# Side-chain variants of a nanobody against a Fastidiosibacteraceae iron transporter

The target was an iron transporter from Fastidiosibacteraceae, or possibly one domain of it: MNIKTKQNYKILGFNDNCPRNYMQKLLSLGFIPGETFYIAKKALFGNPYHISIKNFSVSLRKSEILYMQVQAL

The starting nanobody, numbered sequentially rather than by an antibody scheme, was: QVQLVESGGGVVQPGRSLRLSCAASGFTFSISVMGWYRQAPGKQRELVARIYPLLGNTTYADSVKGRFTISRDNSKNTMYLQMNSLKPEDTAVYYCAALVFYGHTKFDWHWGQGTQVTVSS

Co-folded model of the target and the binder:
Amino acid sequence: MNIKTKQNYKILGFNDNCPRNYMQKLLSLGFIPGETFYIAKKALFGNPYHISIKNFSVSLRKSEILYMQVQAL
Amino acid sequence: QVQLVESGGGVVQPGRSLRLSCAASGFTFSISVMGWYRQAPGKQRELVARIYPLLGNTTYADSVKGRFTISRDNSKNTMYLQMNSLKPEDTAVYYCAALVFYGHTKFDWHWGQGTQVTVSS
Repeated sequence: MNIKTKQNYKILGFNDNCPRNYMQKLLSLGFIPGETFYIAKKALFGNPYHISIKNFSVSLRKSEILYMQVQAL
Repeated sequence: QVQLVESGGGVVQPGRSLRLSCAASGFTFSISVMGWYRQAPGKQRELVARIYPLLGNTTYADSVKGRFTISRDNSKNTMYLQMNSLKPEDTAVYYCAALVFYGHTKFDWHWGQGTQVTVSS
């Protein structure tokens, strides 16, 4: 799956291989199914990705984003 | 059993303040996303403020930014909403909400019974 910068995404859910503790982390950071987030940029070496969600920013590695089921908007 | 109990609502004049409390039990409070929602007569329930556990980040509806402050006290399992500079437009039933985790991939929102806030002359 190709993750594009300067792109909005809608969260649909979580993949079955997502560890339970990591799903709790993502939910606690605001990655709730039905919500939208924006991938603003990625670091010089391709990780982490800088993400805006609900008026605040977080950084996630590509592998962390890939635990989510998302739809490009 | 999940319980969310709101308190602190009432009738106040415009420009006054109220502090709402939400006492929580039956789930792990410290890792839950919590929020305040409101519903005015004839309108859809809307998000007022939300607080996230890990970073402590908060979000607010545009209509309340700068006037309302959400906070939480993990030692008391209680969330708060400080409402300053109240306007008649803030009149609504205010609901406490928590995102509660059930299984590997399951979660759901839980709601309190609501507390009435009325801002009128």

All structures and effects on binding were computed, not measured.

## Contacts across the three CDRs

The first variant carried V33I in CDR1, where the valine had only grazed target residues L27, S28 and I32. The predicted interaction suffered relative to the starting design, which served as the reference. Isoleucine gave no dependable bound structure, so it could only be inferred that an extra methyl group was hard to accommodate.

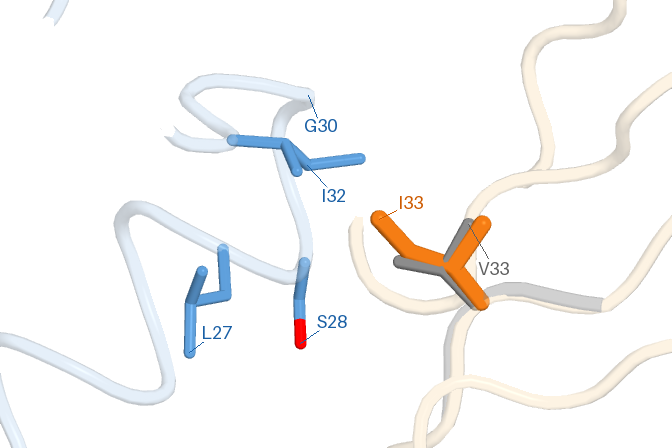
V33I laid onto the reference pose, with the old side chain in gray, the new one in orange and target L27, S28, G30 and I32 in blue. Each close-up shows one of several predicted models, with close polar atoms joined by dashes; the text follows the consensus of the predictions, so the two can differ.

F101Y added a hydroxyl to a CDR3 ring that had rested against target R20, M23, Q24 and L27. The prediction read as a probable loss in affinity. The variant could not be placed reliably, but a polar tip on so rigid a ring may have sat poorly near the target's methionine and leucine.

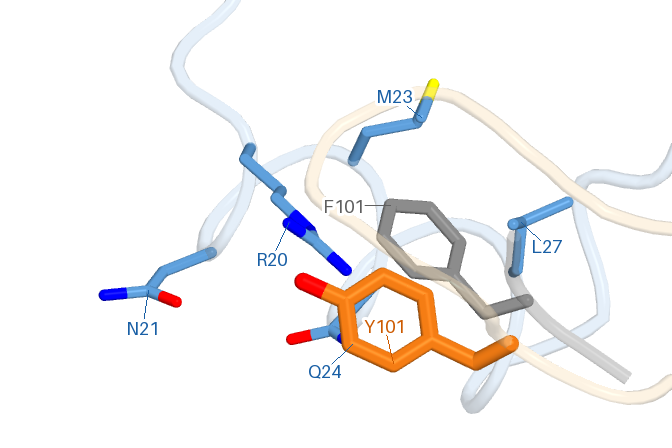
F101Y laid onto the reference pose, beside target R20, M23, Q24 and L27.

In CDR2, R50N replaced an arginine that had formed a salt bridge with target E35. Modelled binding worsened, and no trustworthy pose emerged. Asparagine, being short and neutral, presumably offered neither the reach nor the charge to pair with the glutamate.

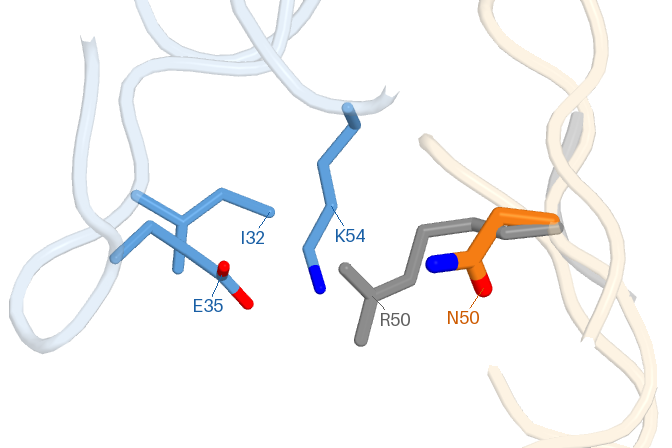
R50N laid onto the reference pose, near target I32, E35 and K54.

V33S put a small polar residue in place of the valine bordering target L27, S28 and I32. This mutant showed diminished binding in the prediction, leaving the starting design as the reference. Its placement was uncertain, although the result, taken with V33I, suggested that both the size and the nonpolar character of valine mattered.

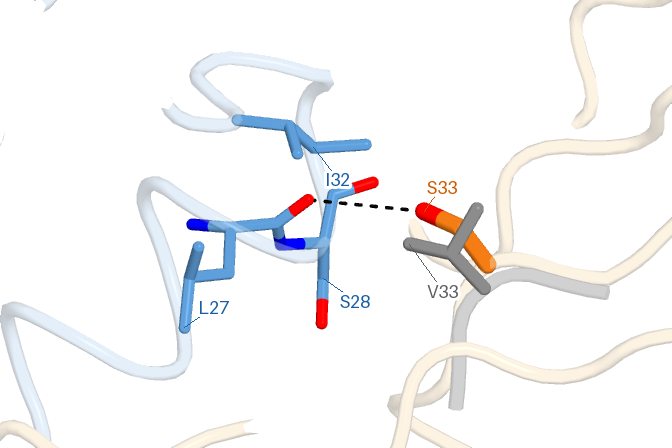
V33S with target L27, S28 and I32.

N57R lengthened a CDR2 side chain that had lain against target F56. The model suggested that the swap enhanced recognition of the target, and the variant became the reference. Arginine kept the F56 contact and added a hydrogen bond to the backbone of target L29, so its advantage probably lay in carrying a donor on a long, flexible arm.

Elsewhere, binder V33 gained contact with target I32, and binder F101 with target F14. Binder L55, T59 and L99 lost their packing against target L29, K54 and L27, respectively, and binder R50 came near the like-charged target K54.

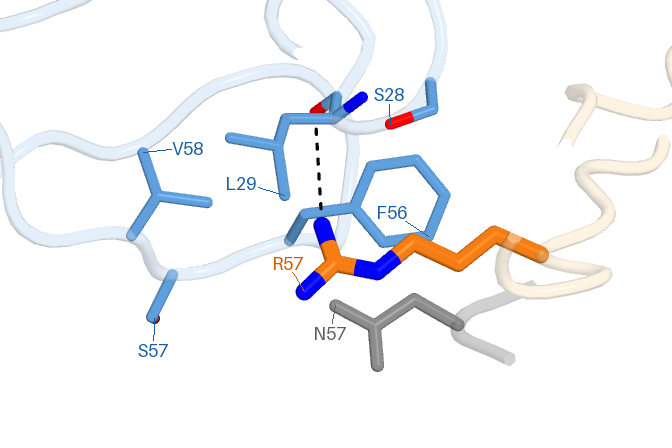
N57R with target S28, L29, F56, S57 and V58.

## The target helix and the strand at F56

With N57R retained, I31D introduced a negative charge in CDR1, where isoleucine had touched target Q24. The computed interaction was essentially unaffected, and the swap was not kept. Aspartate met the same glutamine, which suggested that this contact did not depend on a hydrophobic side chain.

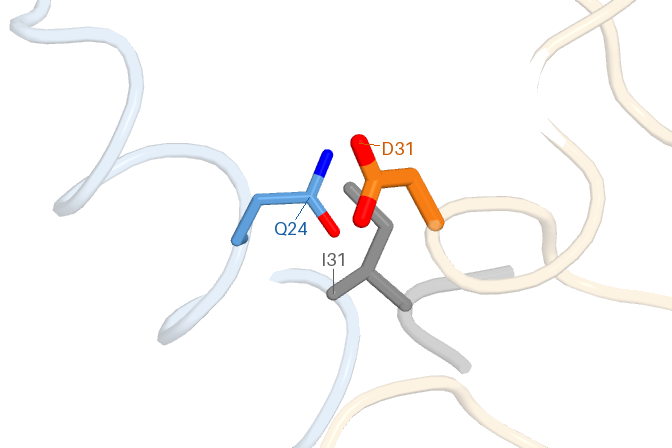
I31D beside target Q24.

L99I moved the branch point of a CDR3 side chain that had lightly brushed target L27, I32 and P33. The likeliest reading of the prediction was no real difference in affinity, so leucine stayed. Isoleucine packed more closely against L27 and I32, and binder F101 and F107 also gained contacts. Losses may have offset these, including those between binder V33 and target I32 and between binder H104 and target D16.

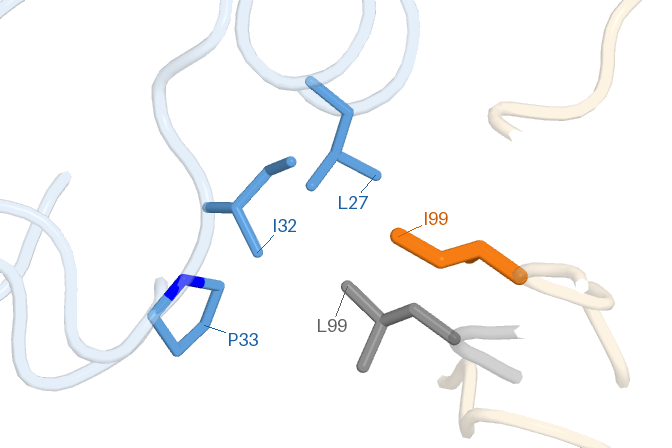
L99I with target L27, I32 and P33.

R57S shortened the arginine that had spanned target F56 and the backbone of target L29. Predicted binding worsened, and the complex could not be modelled with confidence. Serine can donate a hydrogen bond, but it was probably too short to reach the same partner.

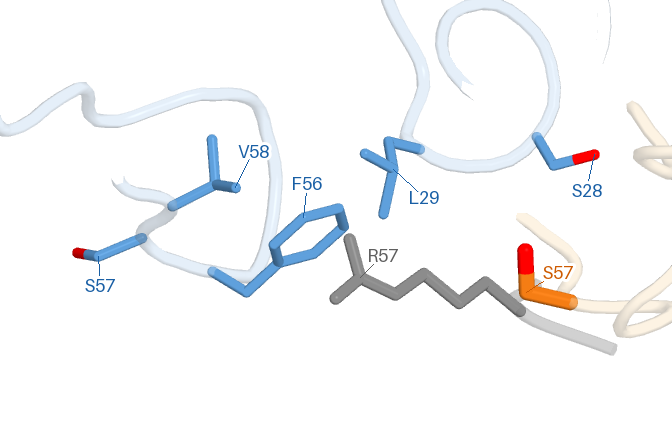
R57S near target S28, L29 and F56.

R57F exchanged the same arginine, with its links to target L29 and F56, for an aromatic residue. The mutant's computed binding was diminished, and arginine remained. The ring only skimmed target S28 and did not pack against F56. It apparently gave up the hydrogen bond without gaining an aromatic pairing in return.

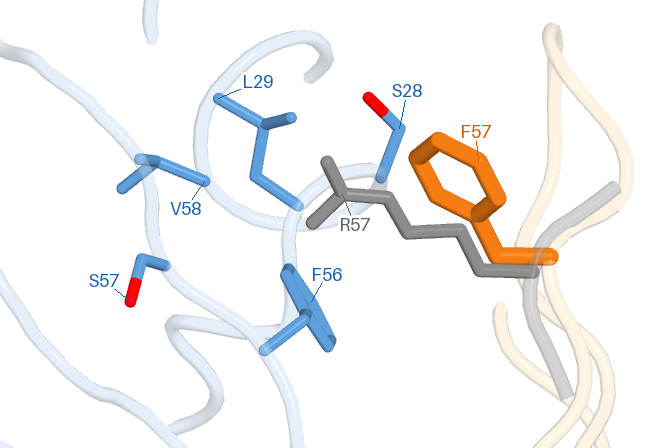
R57F near target S28, L29 and F56.

Further along CDR2, T59L replaced a threonine that, in this reference, had touched target F56. The model indicated greatly enhanced recognition, and N57R/T59L became the reference. Leucine lay against target K54, plausibly along the hydrocarbon part of the lysine, and that lysine's charge was no longer close to binder R50.

Binder L99 and W109 also gained contact with target I32 as binder Y52 lost it, and binder T105 reached target F14. The benefit may therefore have combined better nonpolar packing with reduced repulsion.

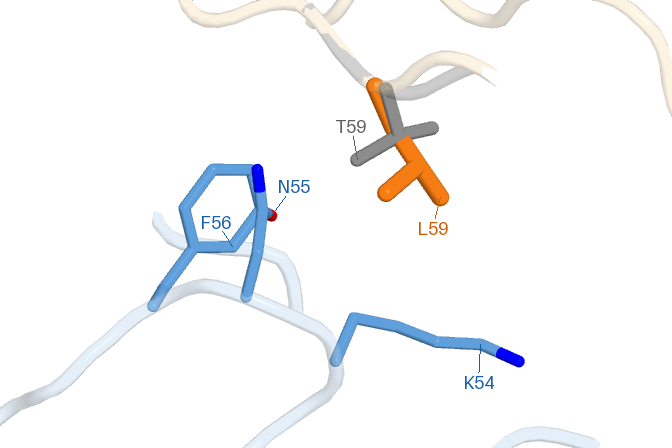
T59L with target K54, N55 and F56.

## CDR3 and the surface around target F14

F101Q placed a flexible amide where phenylalanine had by then been touching target F14, M23 and L27. The predicted interaction benefited, making N57R/T59L/F101Q the reference. Glutamine made only glancing contact with M23, but binder F107 left target P33 and took over all three of the old ring's partners. Binder V33 lost contact with target L27.

The patch thus remained covered by an aromatic ring, and glutamine probably helped by making room for F107. The bulkier tyrosine, tried in the starting design, would not have freed that space.

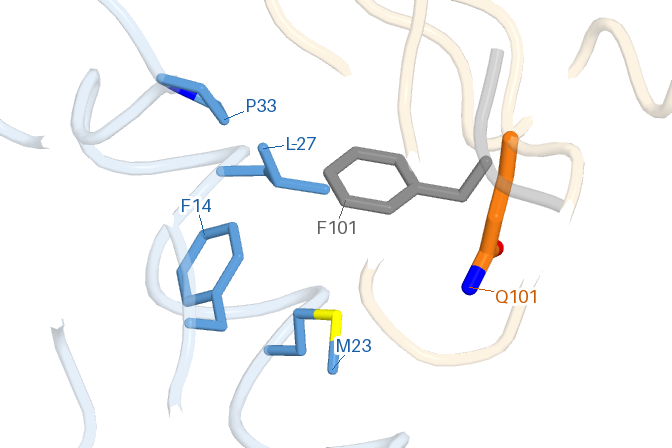
F101Q with target F14, M23, L27 and P33.

T105P constrained the CDR3 backbone at a threonine that had leaned on target F14. On the computed evidence, affinity was probably little different, and the reference stood. Proline kept that contact and added target D16, while binder H104 traded its packing against D16 for target M23. The loop appeared to redistribute its contacts without net benefit.

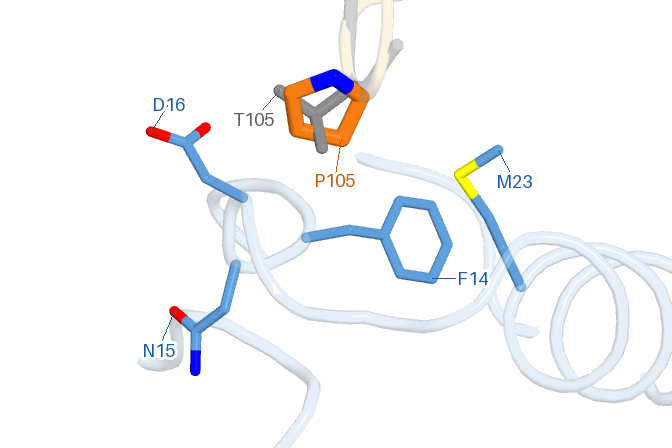
T105P with target F14, N15, D16 and M23.

## The target segment from Q24 to I32

V33Y introduced a large ring where valine had nestled against target I32. Binding worsened sharply in the prediction, with no reliable bound arrangement. Crowding was a plausible cause, consistent with the milder penalty for the smaller enlargement to isoleucine.

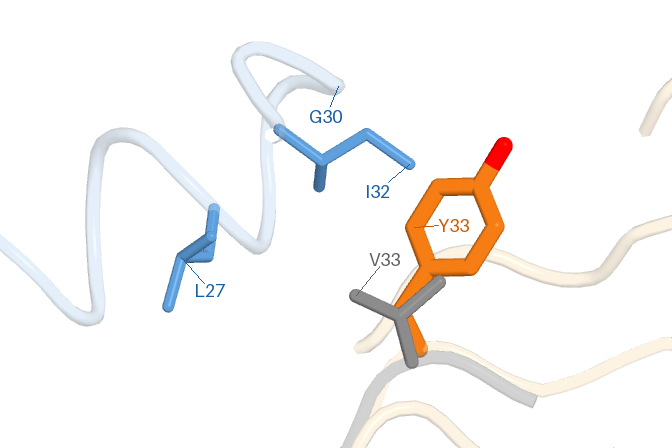
V33Y with target L27, G30 and I32.

Y52V removed a CDR2 ring that had covered target S28, G30 and F56. For this mutant, modelled binding was greatly diminished. Valine retained only S28, which neighbouring binder P53 no longer touched. A new hydrogen bond from binder T105 to target D16 apparently could not make up for the lost coverage.

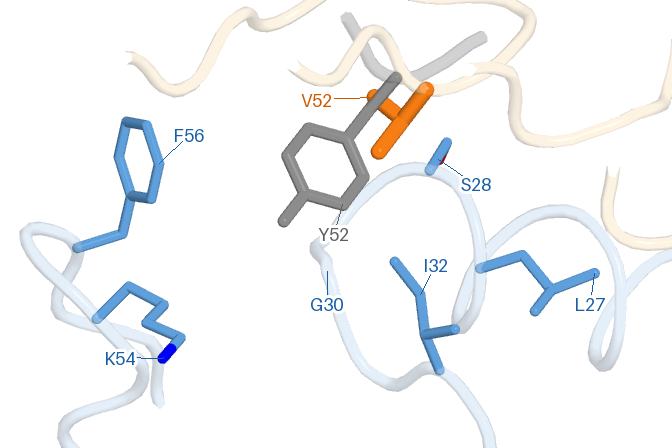
Y52V with nearby target residues, including S28, G30 and F56.

Y52Q substituted glutamine for the same tyrosine over target S28, G30 and F56. The model suggested that this hindered recognition, though less severely than valine had. Glutamine kept S28 and G30 and formed a hydrogen bond to the backbone of target L27, which may have partly compensated for losing F56.

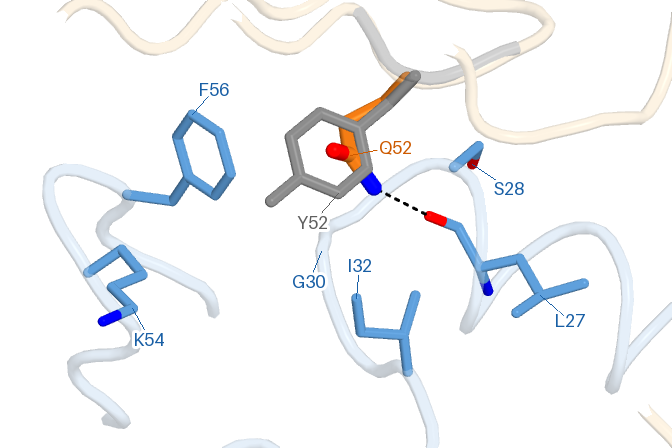
Y52Q with nearby target residues, including L27, S28, G30 and F56.

Y52T set a small hydroxyl-bearing residue in place of the ring that had met target S28, G30 and F56. The predicted interaction was largely unaffected, and tyrosine was retained. Threonine touched S28 and hydrogen-bonded to its backbone. Binder L55 gained target S28 and L29, and binder R57 recovered a bond to the L29 backbone that the reference no longer had, while binder I31 and P53 lost contacts. Since threonine and valine are similar in shape, the hydroxyl and the accompanying rearrangement probably explained their different outcomes.

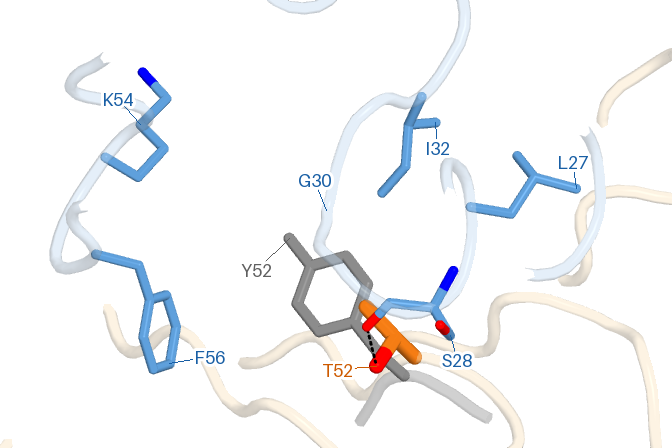
Y52T with nearby target residues, including S28, G30 and F56.

P53T replaced the adjacent proline, which had rested on target S28. Computed binding worsened, and threonine made only marginal contact with target Q24, L27 and S28. Proline may have held CDR2 in a shape suited to the helix, since Y52T had lost the same proline contact without a net penalty.

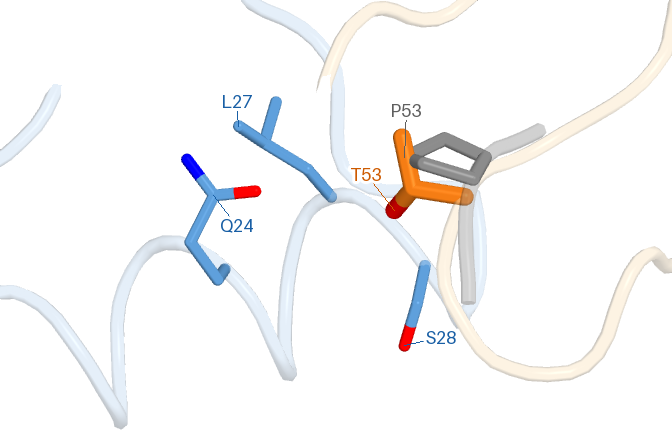
P53T with target Q24, L27 and S28.

## CDR3 position 105

T105G removed the side chain that had touched target F14. The mutant's predicted binding was preserved, and the reference was unchanged. Glycine scarcely reached target F14 and M23, while binder H104 gained contact with M23. Together with the proline variant, this suggested that the threonine side chain contributed little that could not be replaced.

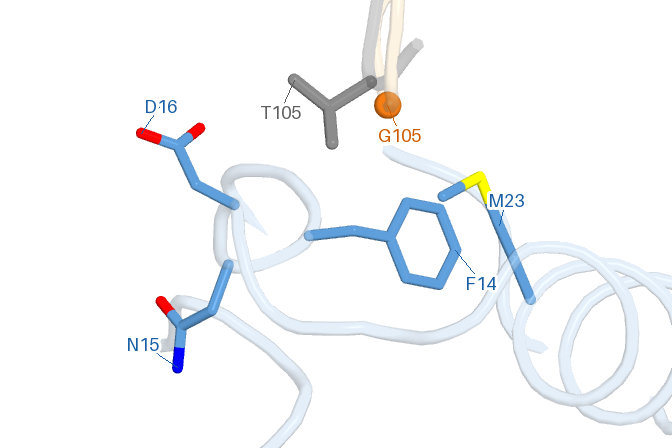
T105G with target F14, N15, D16 and M23.

## The interface as a whole

The best design was N57R/T59L/F101Q, which was predicted to bind far better than the start, with moderate confidence in its modelled interface. Its sequence was: QVQLVESGGGVVQPGRSLRLSCAASGFTFSISVMGWYRQAPGKQRELVARIYPLLGRTLYADSVKGRFTISRDNSKNTMYLQMNSLKPEDTAVYYCAALVQYGHTKFDWHWGQGTQVTVSS

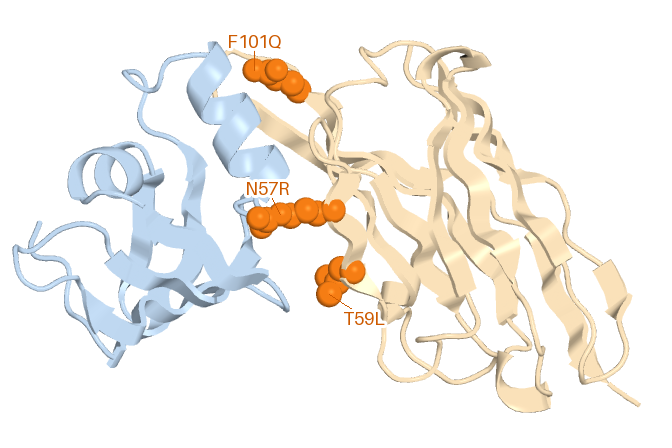
The whole complex, with the target in pale blue, the binder in pale orange and the N57R/T59L/F101Q side chains as orange spheres.

In CDR2, the predictions favored arginine at 50 opposite target E35, arginine at 57 against target F56, and leucine at 59 against target K54 and N55. Proline was preferred at 53, and position 52 needed either tyrosine's broad coverage or threonine's hydrogen bond to the target backbone.

The target's nonpolar surface was served by binder V33, L99 and W109 around target I32, and by binder F107 over target F14, M23 and L27, with glutamine favored over a second ring at binder position 101. Binder H104 hydrogen-bonded to the backbone of target D16 and C18, although, like F107 and W109, it was never varied. Binder positions 31, 99 and 105 tolerated the swaps tried.

The predictions argued against a larger or polar residue at binder position 33, loss of the salt bridge at 50, valine or glutamine at 52, threonine at 53, serine or phenylalanine at 57, and tyrosine at 101.